Designing a nanobody against a cyanovirin-N domain-containing protein

A surface that mixes nonpolar patches with charged and hydroxyl-bearing side chains poses a chemical problem: a binder has to cover the greasy parts while compensating any polar group that it strips of water. The site here, made of strands, a helical stretch and loops, is such a surface. It belongs to a cyanovirin-N domain-containing protein from Erythrobacteraceae, and the sequence shown may be one domain of it.

Target sequence: MLFLSVLLAAPLANQAVDSQRYSGDCIYPPELAKRAPETLLLTCQRAEITATSIAFGLAGWDVETRFHGRFDGNRLDLDSVTLTNGRTVAVRGLCQVSYANSRVSTIACTAVSDAEGSLAVNFVRLG

Starting nanobody (VHH): EVQLVESGGGLVQAGGSLRLSCVASGIDNFYGYHAWYRQPPGNERDWVATIIIDRTYYADSVKGRFTVSRDNAKNTLYLQMNSLEPEDTATYYCWDFPSQIWGQGTLVTVSS

Predicted starting complex, target first:
């Protein structure tokens, strides 16, 4: 199925697309890493949106970080994150999917865990 | 469109207190990663405080004197500033991580 994409969160976004992968980069303001040393800023080149999760990986997708939760419109309210080592940890937080011209433009995630600290992602789609 | 508007700045004597507010509009959610920065006259913008979900972090120079908080129902970020010193004189800005947007700033002047 290549019609219209369901994970774009359009009014008819349920066009039966199980997942959607996007190419891009995780991009941050130059000073953010220096000012938020307690927060892991994810490096990424790919993102994937499913009905209940958003994941980020490098170009080869050999490993991934996957944020799990429940969508409310364009916001994924988080319950857990599966880390690149395969461990799943409980978190509080959200991912926000933003659109430009009816296409996914950015995905921003923020999560906190008692065990793993804080994690932030700012994925910007290319093309 | 996303907008952040700071308020609550003004002139205050050393030892005094102020509460800054940052009201957000055009944001789908206001529960996440927000921060306060300040720019002293003639200087670079410096980090002051961060709230990430329910965790808070502070620059060493303000620990114990400043408190960051958020009211998600009002889309408002706060900075309670106590025991103000002349060195706290600056324009204070709020910042929203998902949008990467800054507010316009509110000036705080602490007189000795």

All structures and rankings here come from prediction, not from measurement. Residues are numbered sequentially along each chain, not by an antibody scheme, and CDR1, CDR2 and CDR3 are the binder's variable loops. Each step modifies the running best, initially the starting design, and is compared with it. Substitutions carry forward only when the variant ranks better.

Q: How does the design fare with N29→I, which replaces an amide in CDR1 with a branched hydrocarbon?

A: It ranks worse. Binder N29 lies against target R75 and hydrogen-bonds to target Q96. Isoleucine cannot make that side-chain bond, which may explain the decline, although the variant is not placed reliably enough to read its contacts.

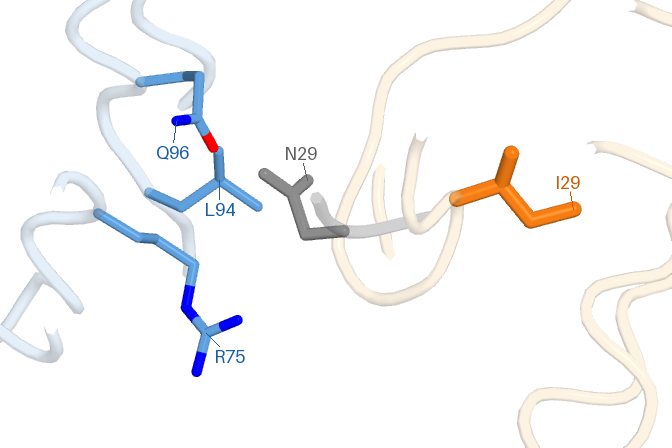
N29→I is overlaid on the earlier pose, with the old side chain in gray, the new one in orange, and target R75, L94 and Q96 in blue. The close-ups each come from a single predicted structure, whose polar contacts are dashed; the text goes by what most predictions agree on, which may be fewer bonds.

Q: What happens when I53→K puts a long, positively charged side chain into CDR2?

A: The variant is predicted to bind far more weakly. Binder I53 covers target G93, T110 and V112, an uncharged patch on the strands. No trustworthy pose emerges with lysine, but burying a charge there, close to target R92, would probably be costly.

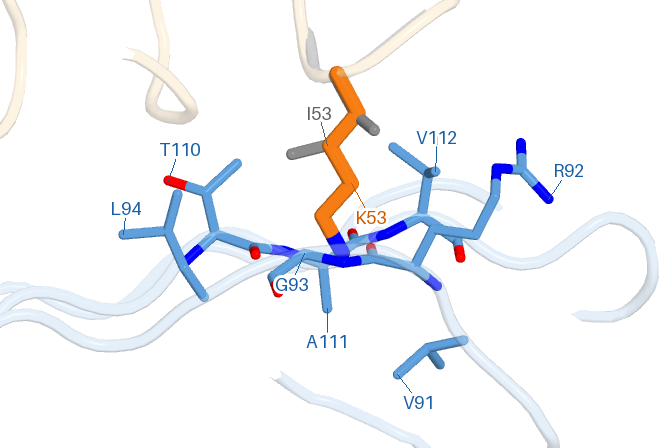
I53→K is overlaid on the earlier pose beside target R92, G93, T110 and V112.

Q: D54→R reverses a charge in CDR2. Where does this step rank?

A: It ranks worse than the running best. Binder D54 forms a salt bridge with target R92. The variant's placement is uncertain, but the likely cause is that arginine turns an attraction into a repulsion.

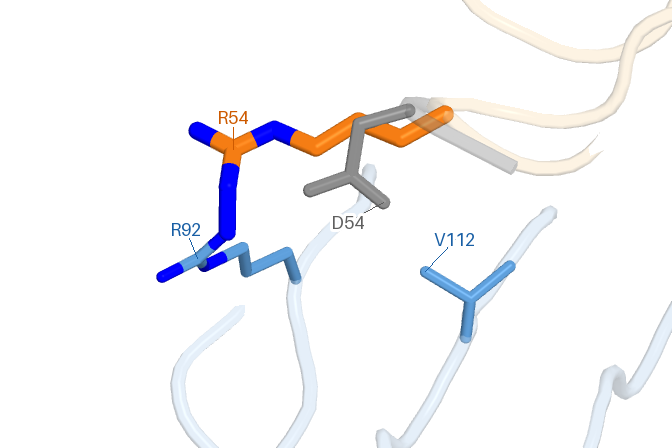
D54→R is shown with target R92 and V112.

Q: What follows from combining Y33→I in CDR1 with Y57→F in CDR2?

A: The ranking is about the same, so neither substitution is kept. Binder Y33 originally touches target L32, T110 and A120, while binder Y57 rests on target E38. The variant docks differently: its I33 meets target Y28, P29 and N122, with a backbone hydrogen bond to N122, and its F57 meets target L32 and A36. Similar rankings can thus hide different interfaces, and this one says little about either substitution in the original pose.

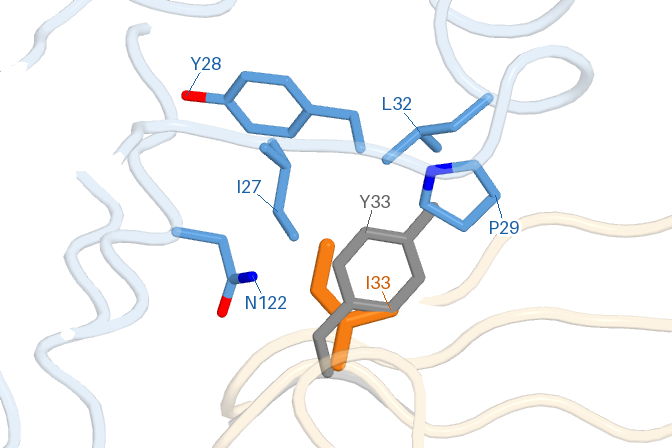
Y33→I is shown near target Y28, P29, L32 and N122, with the old binder laid onto the new pose.

Q: I53→T keeps a branched side chain in CDR2 but shortens it and adds a hydroxyl. What is the effect?

A: Predicted binding is weaker. Isoleucine's contacts with target G93, T110 and V112 give way to an arrangement too uncertain to interpret. Together with the lysine result, this suggests that the patch prefers a nonpolar partner.

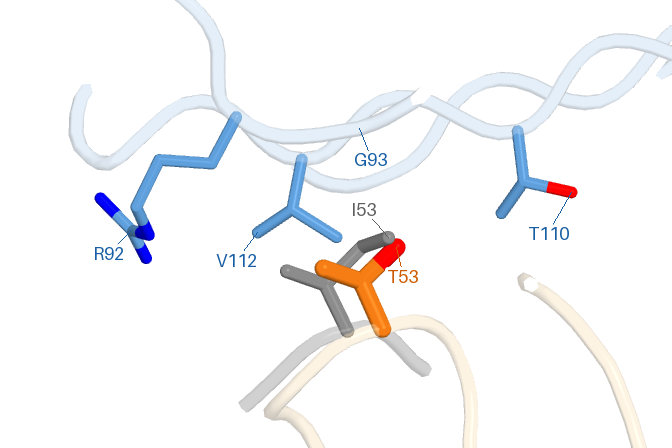
I53→T is shown with target R92, G93, T110 and V112.

Q: How does I52→E, which trades a hydrocarbon in CDR2 for a carboxylate, compare?

A: It ranks far better and becomes the running best. Binder I52 sits against target V112 and S118, whereas glutamate lies along target T39 and hydrogen-bonds to both T39 and S118. A carboxylate is a good acceptor for threonine and serine hydroxyls, so it plausibly suits this polar spot.

Framework contacts also appear and may share in the gain. Binder Y37 touches target E31 and hydrogen-bonds to the backbone of target K34, while binder E44 forms a salt bridge with that lysine.

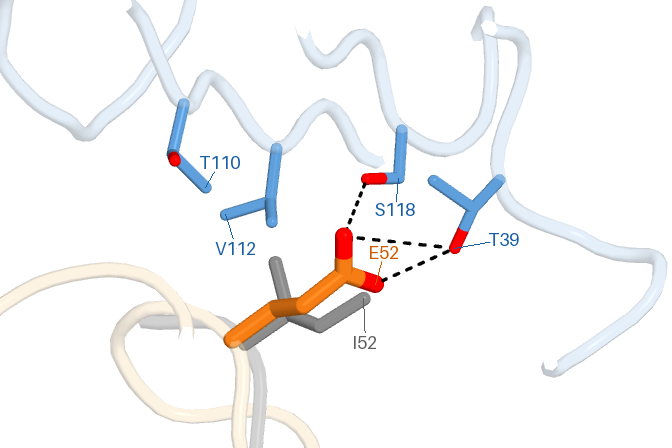
I52→E is shown with target T39, T110, V112 and S118.

Q: What does Y33→P, a proline in place of a CDR1 aromatic, do to the design?

A: The design ranks far worse. In the running best, binder Y33 spans target T39, T110 and A120. Proline removes that broad surface and constrains the backbone. Either could matter, and without a dependable model of the complex they cannot be separated.

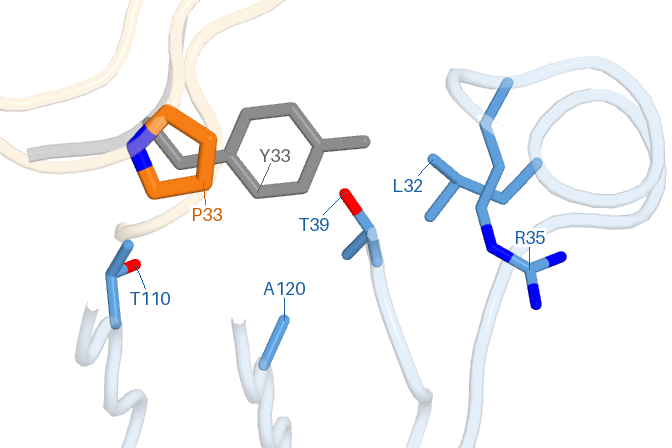
Y33→P is overlaid on the earlier pose near target T39, T110 and A120.

Q: N29→V puts a small, branched, nonpolar residue in CDR1. What is the result?

A: Binding is predicted to be far weaker. Binder N29 only grazes target R75 at this stage, and valine finds no consistent partner, so local contacts do not explain the size of the drop. The whole pose shifts, however. Binder Y31 leaves target L94, binder Y33 moves from target T110 and A120 to A36 and the R35 backbone, and binder W95 picks up target E31. Since isoleucine also fares poorly at position 29, branched nonpolar residues may disturb how this loop sits.

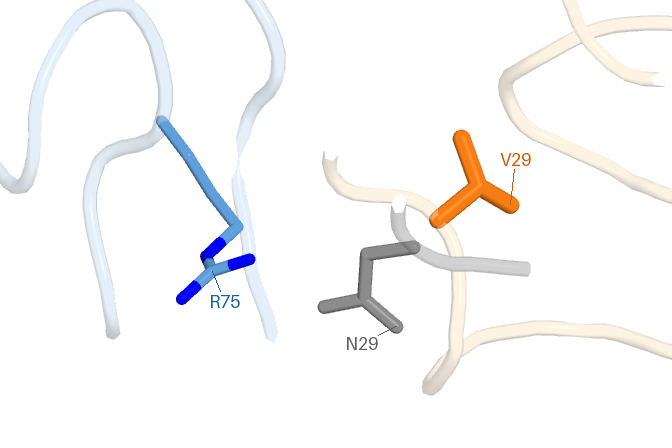
N29→V is shown with target R75.

Q: Where does F97→P, a substitution in CDR3, leave the ranking?

A: This step ranks far worse. Binder F97 reaches across target Y28, L32, A108, A120, V121 and N122, linking the helical region to the strands. The variant cannot be positioned with confidence, but proline is probably too small to fill that space and may also bend the loop.

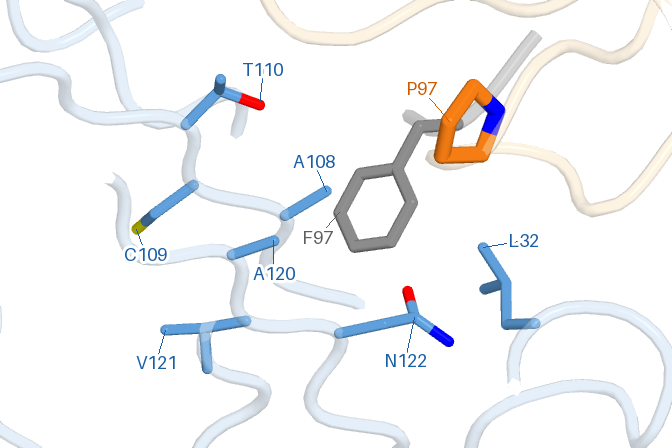
F97→P is overlaid on the earlier pose among target L32, A108, A120, V121 and N122.

Q: Y31→D exchanges a CDR1 aromatic for a short acid. How does it fare?

A: The variant is predicted to bind more tightly and becomes the running best, carrying E52 with it. Tyrosine's contact with target L94 is replaced by a salt bridge from aspartate to target R75. Nearby, binder N29 gains hydrogen bonds to target R75 and Q96. This polar network appears to be worth more than the ring's packing.

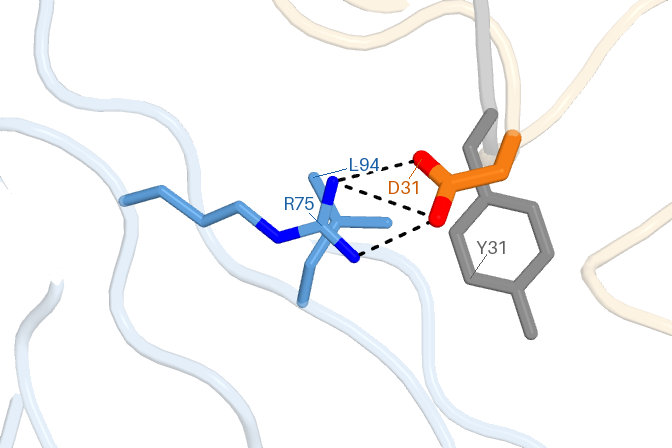
Y31→D is shown with target R75 and L94.

Q: What comes of Y57→R, which adds a positive charge to CDR2?

A: The ranking is essentially unchanged, and tyrosine stays. Both side chains lie against target A36 and E38, and arginine adds a salt bridge to E38. The cost of desolvating and ordering a flexible charged group may cancel that attraction, so a new salt bridge does not guarantee a gain.

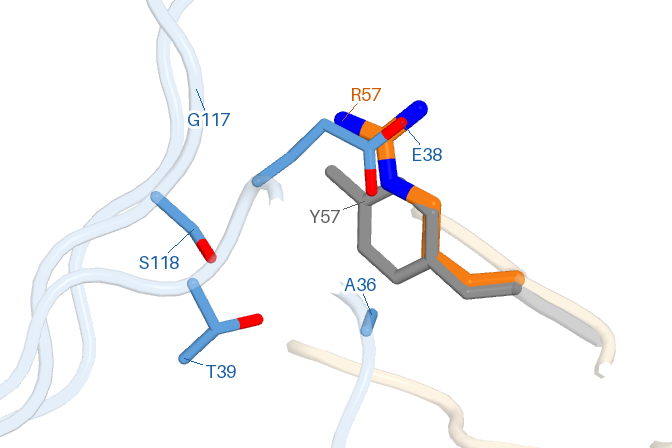
Y57→R is shown with target A36, E38 and T39.

Q: How does the design respond to G32→Y in CDR1 together with E52→V in CDR2?

A: It ranks far worse. Binder G32 hardly reaches target L94, whereas tyrosine contacts target L94, C109 and T110 and hydrogen-bonds to the backbones of L94, A108 and C109. Valine touches target V112 but gives up glutamate's bonds to target T39 and S118. That loss may outweigh the new contacts, consistent with the earlier I52→E step, although the paired substitutions prevent assigning blame.

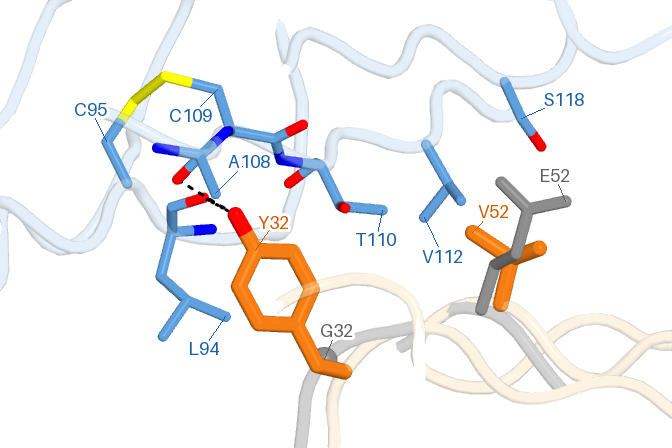
G32→Y and E52→V are shown with target L94, A108, C109, T110, V112 and S118.

Q: E52→H replaces a CDR2 carboxylate with a polar ring. What is expected?

A: Much weaker binding is predicted. Glutamate hydrogen-bonds to target T39 and S118, while histidine bonds to target T110 and S118 and leans on V112. Elsewhere, binder N29 loses its bond to target Q96, binder Y33 leaves target A120, and binder I53 leaves target G93. Hydrogen bonding alone therefore seems insufficient. Glutamate's charge or its reach to target T39, which isoleucine, valine and histidine all lack, may be what counts.

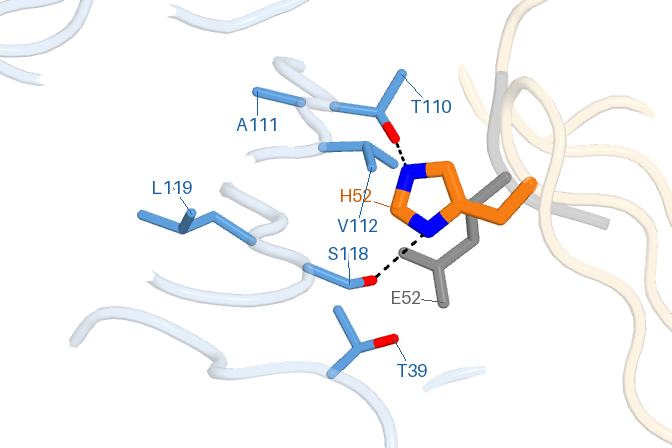
E52→H is shown with target T39, T110, V112 and S118.

Q: What happens when I53→V trims a CDR2 side chain and P98→F adds an aromatic ring to CDR3?

A: The pair ranks better, and both substitutions join the running best. Valine keeps isoleucine's contacts with target R92, G93 and V112 but no longer reaches T110. Where proline touches only target A108, phenylalanine spreads over target L94, C95, Q96, A108, C109 and T110. Binder Y33 meanwhile loses contact with target T39. Wider coverage of the strands is a plausible source of the gain, but neither substitution is tested alone.

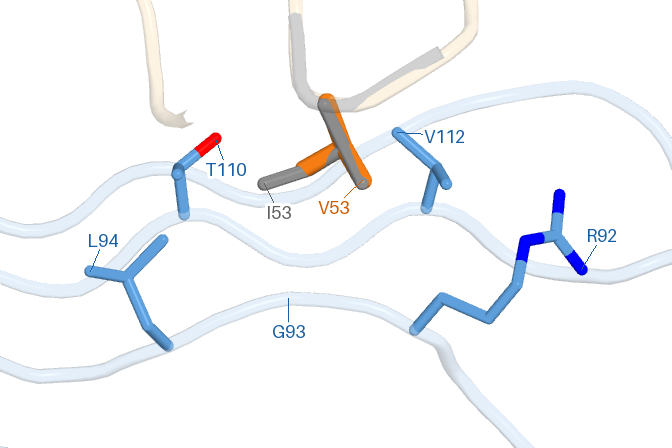
I53→V is shown with target R92, G93, T110 and V112.

Q: G32→F in CDR1 is paired with Y57→K in CDR2. Where does this variant stand?

A: It ranks far worse. Glycine only brushes target L94 and T110, while phenylalanine presses against target R75, G93 and L94. Lysine trades tyrosine's contacts with target A36 and E38 for hydrogen bonds to target T39, S118 and the P37 backbone.

Binder E52 gains contacts with target T110 and V112, as does binder Q100 with target P29. However, binder D31 loses its salt bridge to target R75, binder Y33 leaves target A120, and binder Y37 loses its bond to the target K34 backbone. The ring may crowd binder D31, or lysine may compete for the partners of binder E52, and this step cannot tell which.

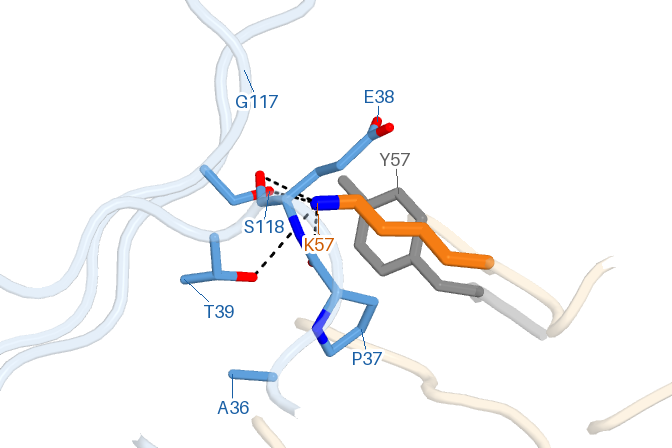
Y57→K is shown with target A36, P37, E38, T39 and S118.

Q: What is the effect of W95→I, which swaps a CDR3 indole for a smaller aliphatic group?

A: The variant is predicted to bind far more weakly. Binder W95 rests on target P29 and L32, a nonpolar surface at the helical stretch. Isoleucine probably cannot cover it as a broad ring does, though the prediction settles on no clear pose to confirm this.

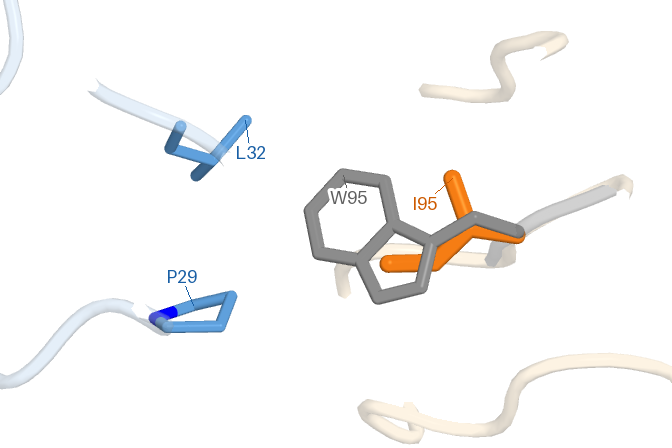
W95→I is overlaid on the earlier pose beside target P29 and L32.

The best design overall carries Y31→D, I52→E, I53→V and P98→F. It ranks far better than the start, and its interface is predicted with confidence.

Final sequence: EVQLVESGGGLVQAGGSLRLSCVASGIDNFDGYHAWYRQPPGNERDWVATIEVDRTYYADSVKGRFTVSRDNAKNTLYLQMNSLEPEDTATYYCWDFFSQIWGQGTLVTVSS

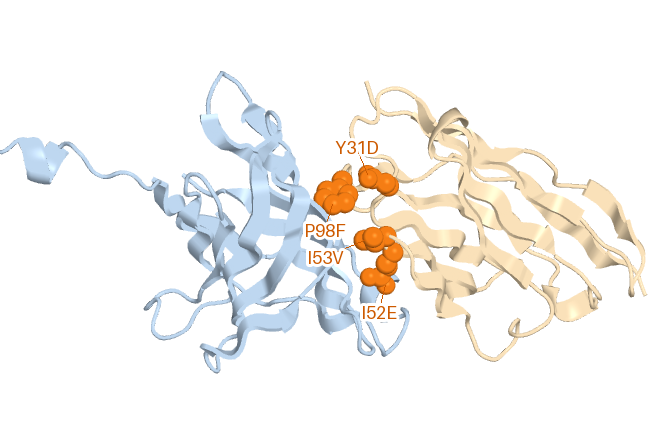
The whole final complex is shown with the target in pale blue, the binder in pale orange, and side chains that differ from the start as orange spheres.

Against this target, the predictions favor an aromatic and nonpolar core. Binder W95 covers target P29 and L32, binder F97 extends from target Y28 and L32 to the strand bearing A120, and binder Y33 lies on target T110 and A120. Binder position 53 suits a branched nonpolar residue over target G93 and V112. Valine there is favored in combination with binder F98, which covers the strands around target L94 and C109.

Around that core, the predictions favor well-placed acids and an amide: binder E52 at target T39, binder D31 at target R75, binder D54 at target R92, and binder N29 at target R75 and Q96. Framework residues E44 and D46 of the binder also pair with target K34, though no step tests them.

The predictions disfavor proline at binder positions 33 and 97, isoleucine at 95, branched hydrocarbons at 29, lysine or threonine at 53, arginine at 54, and every tested alternative to glutamate at 52. Arginine at 57 brings no predicted gain. Glycine remains the cautious choice at 32, where aromatic rings appear only in paired substitutions that rank far worse.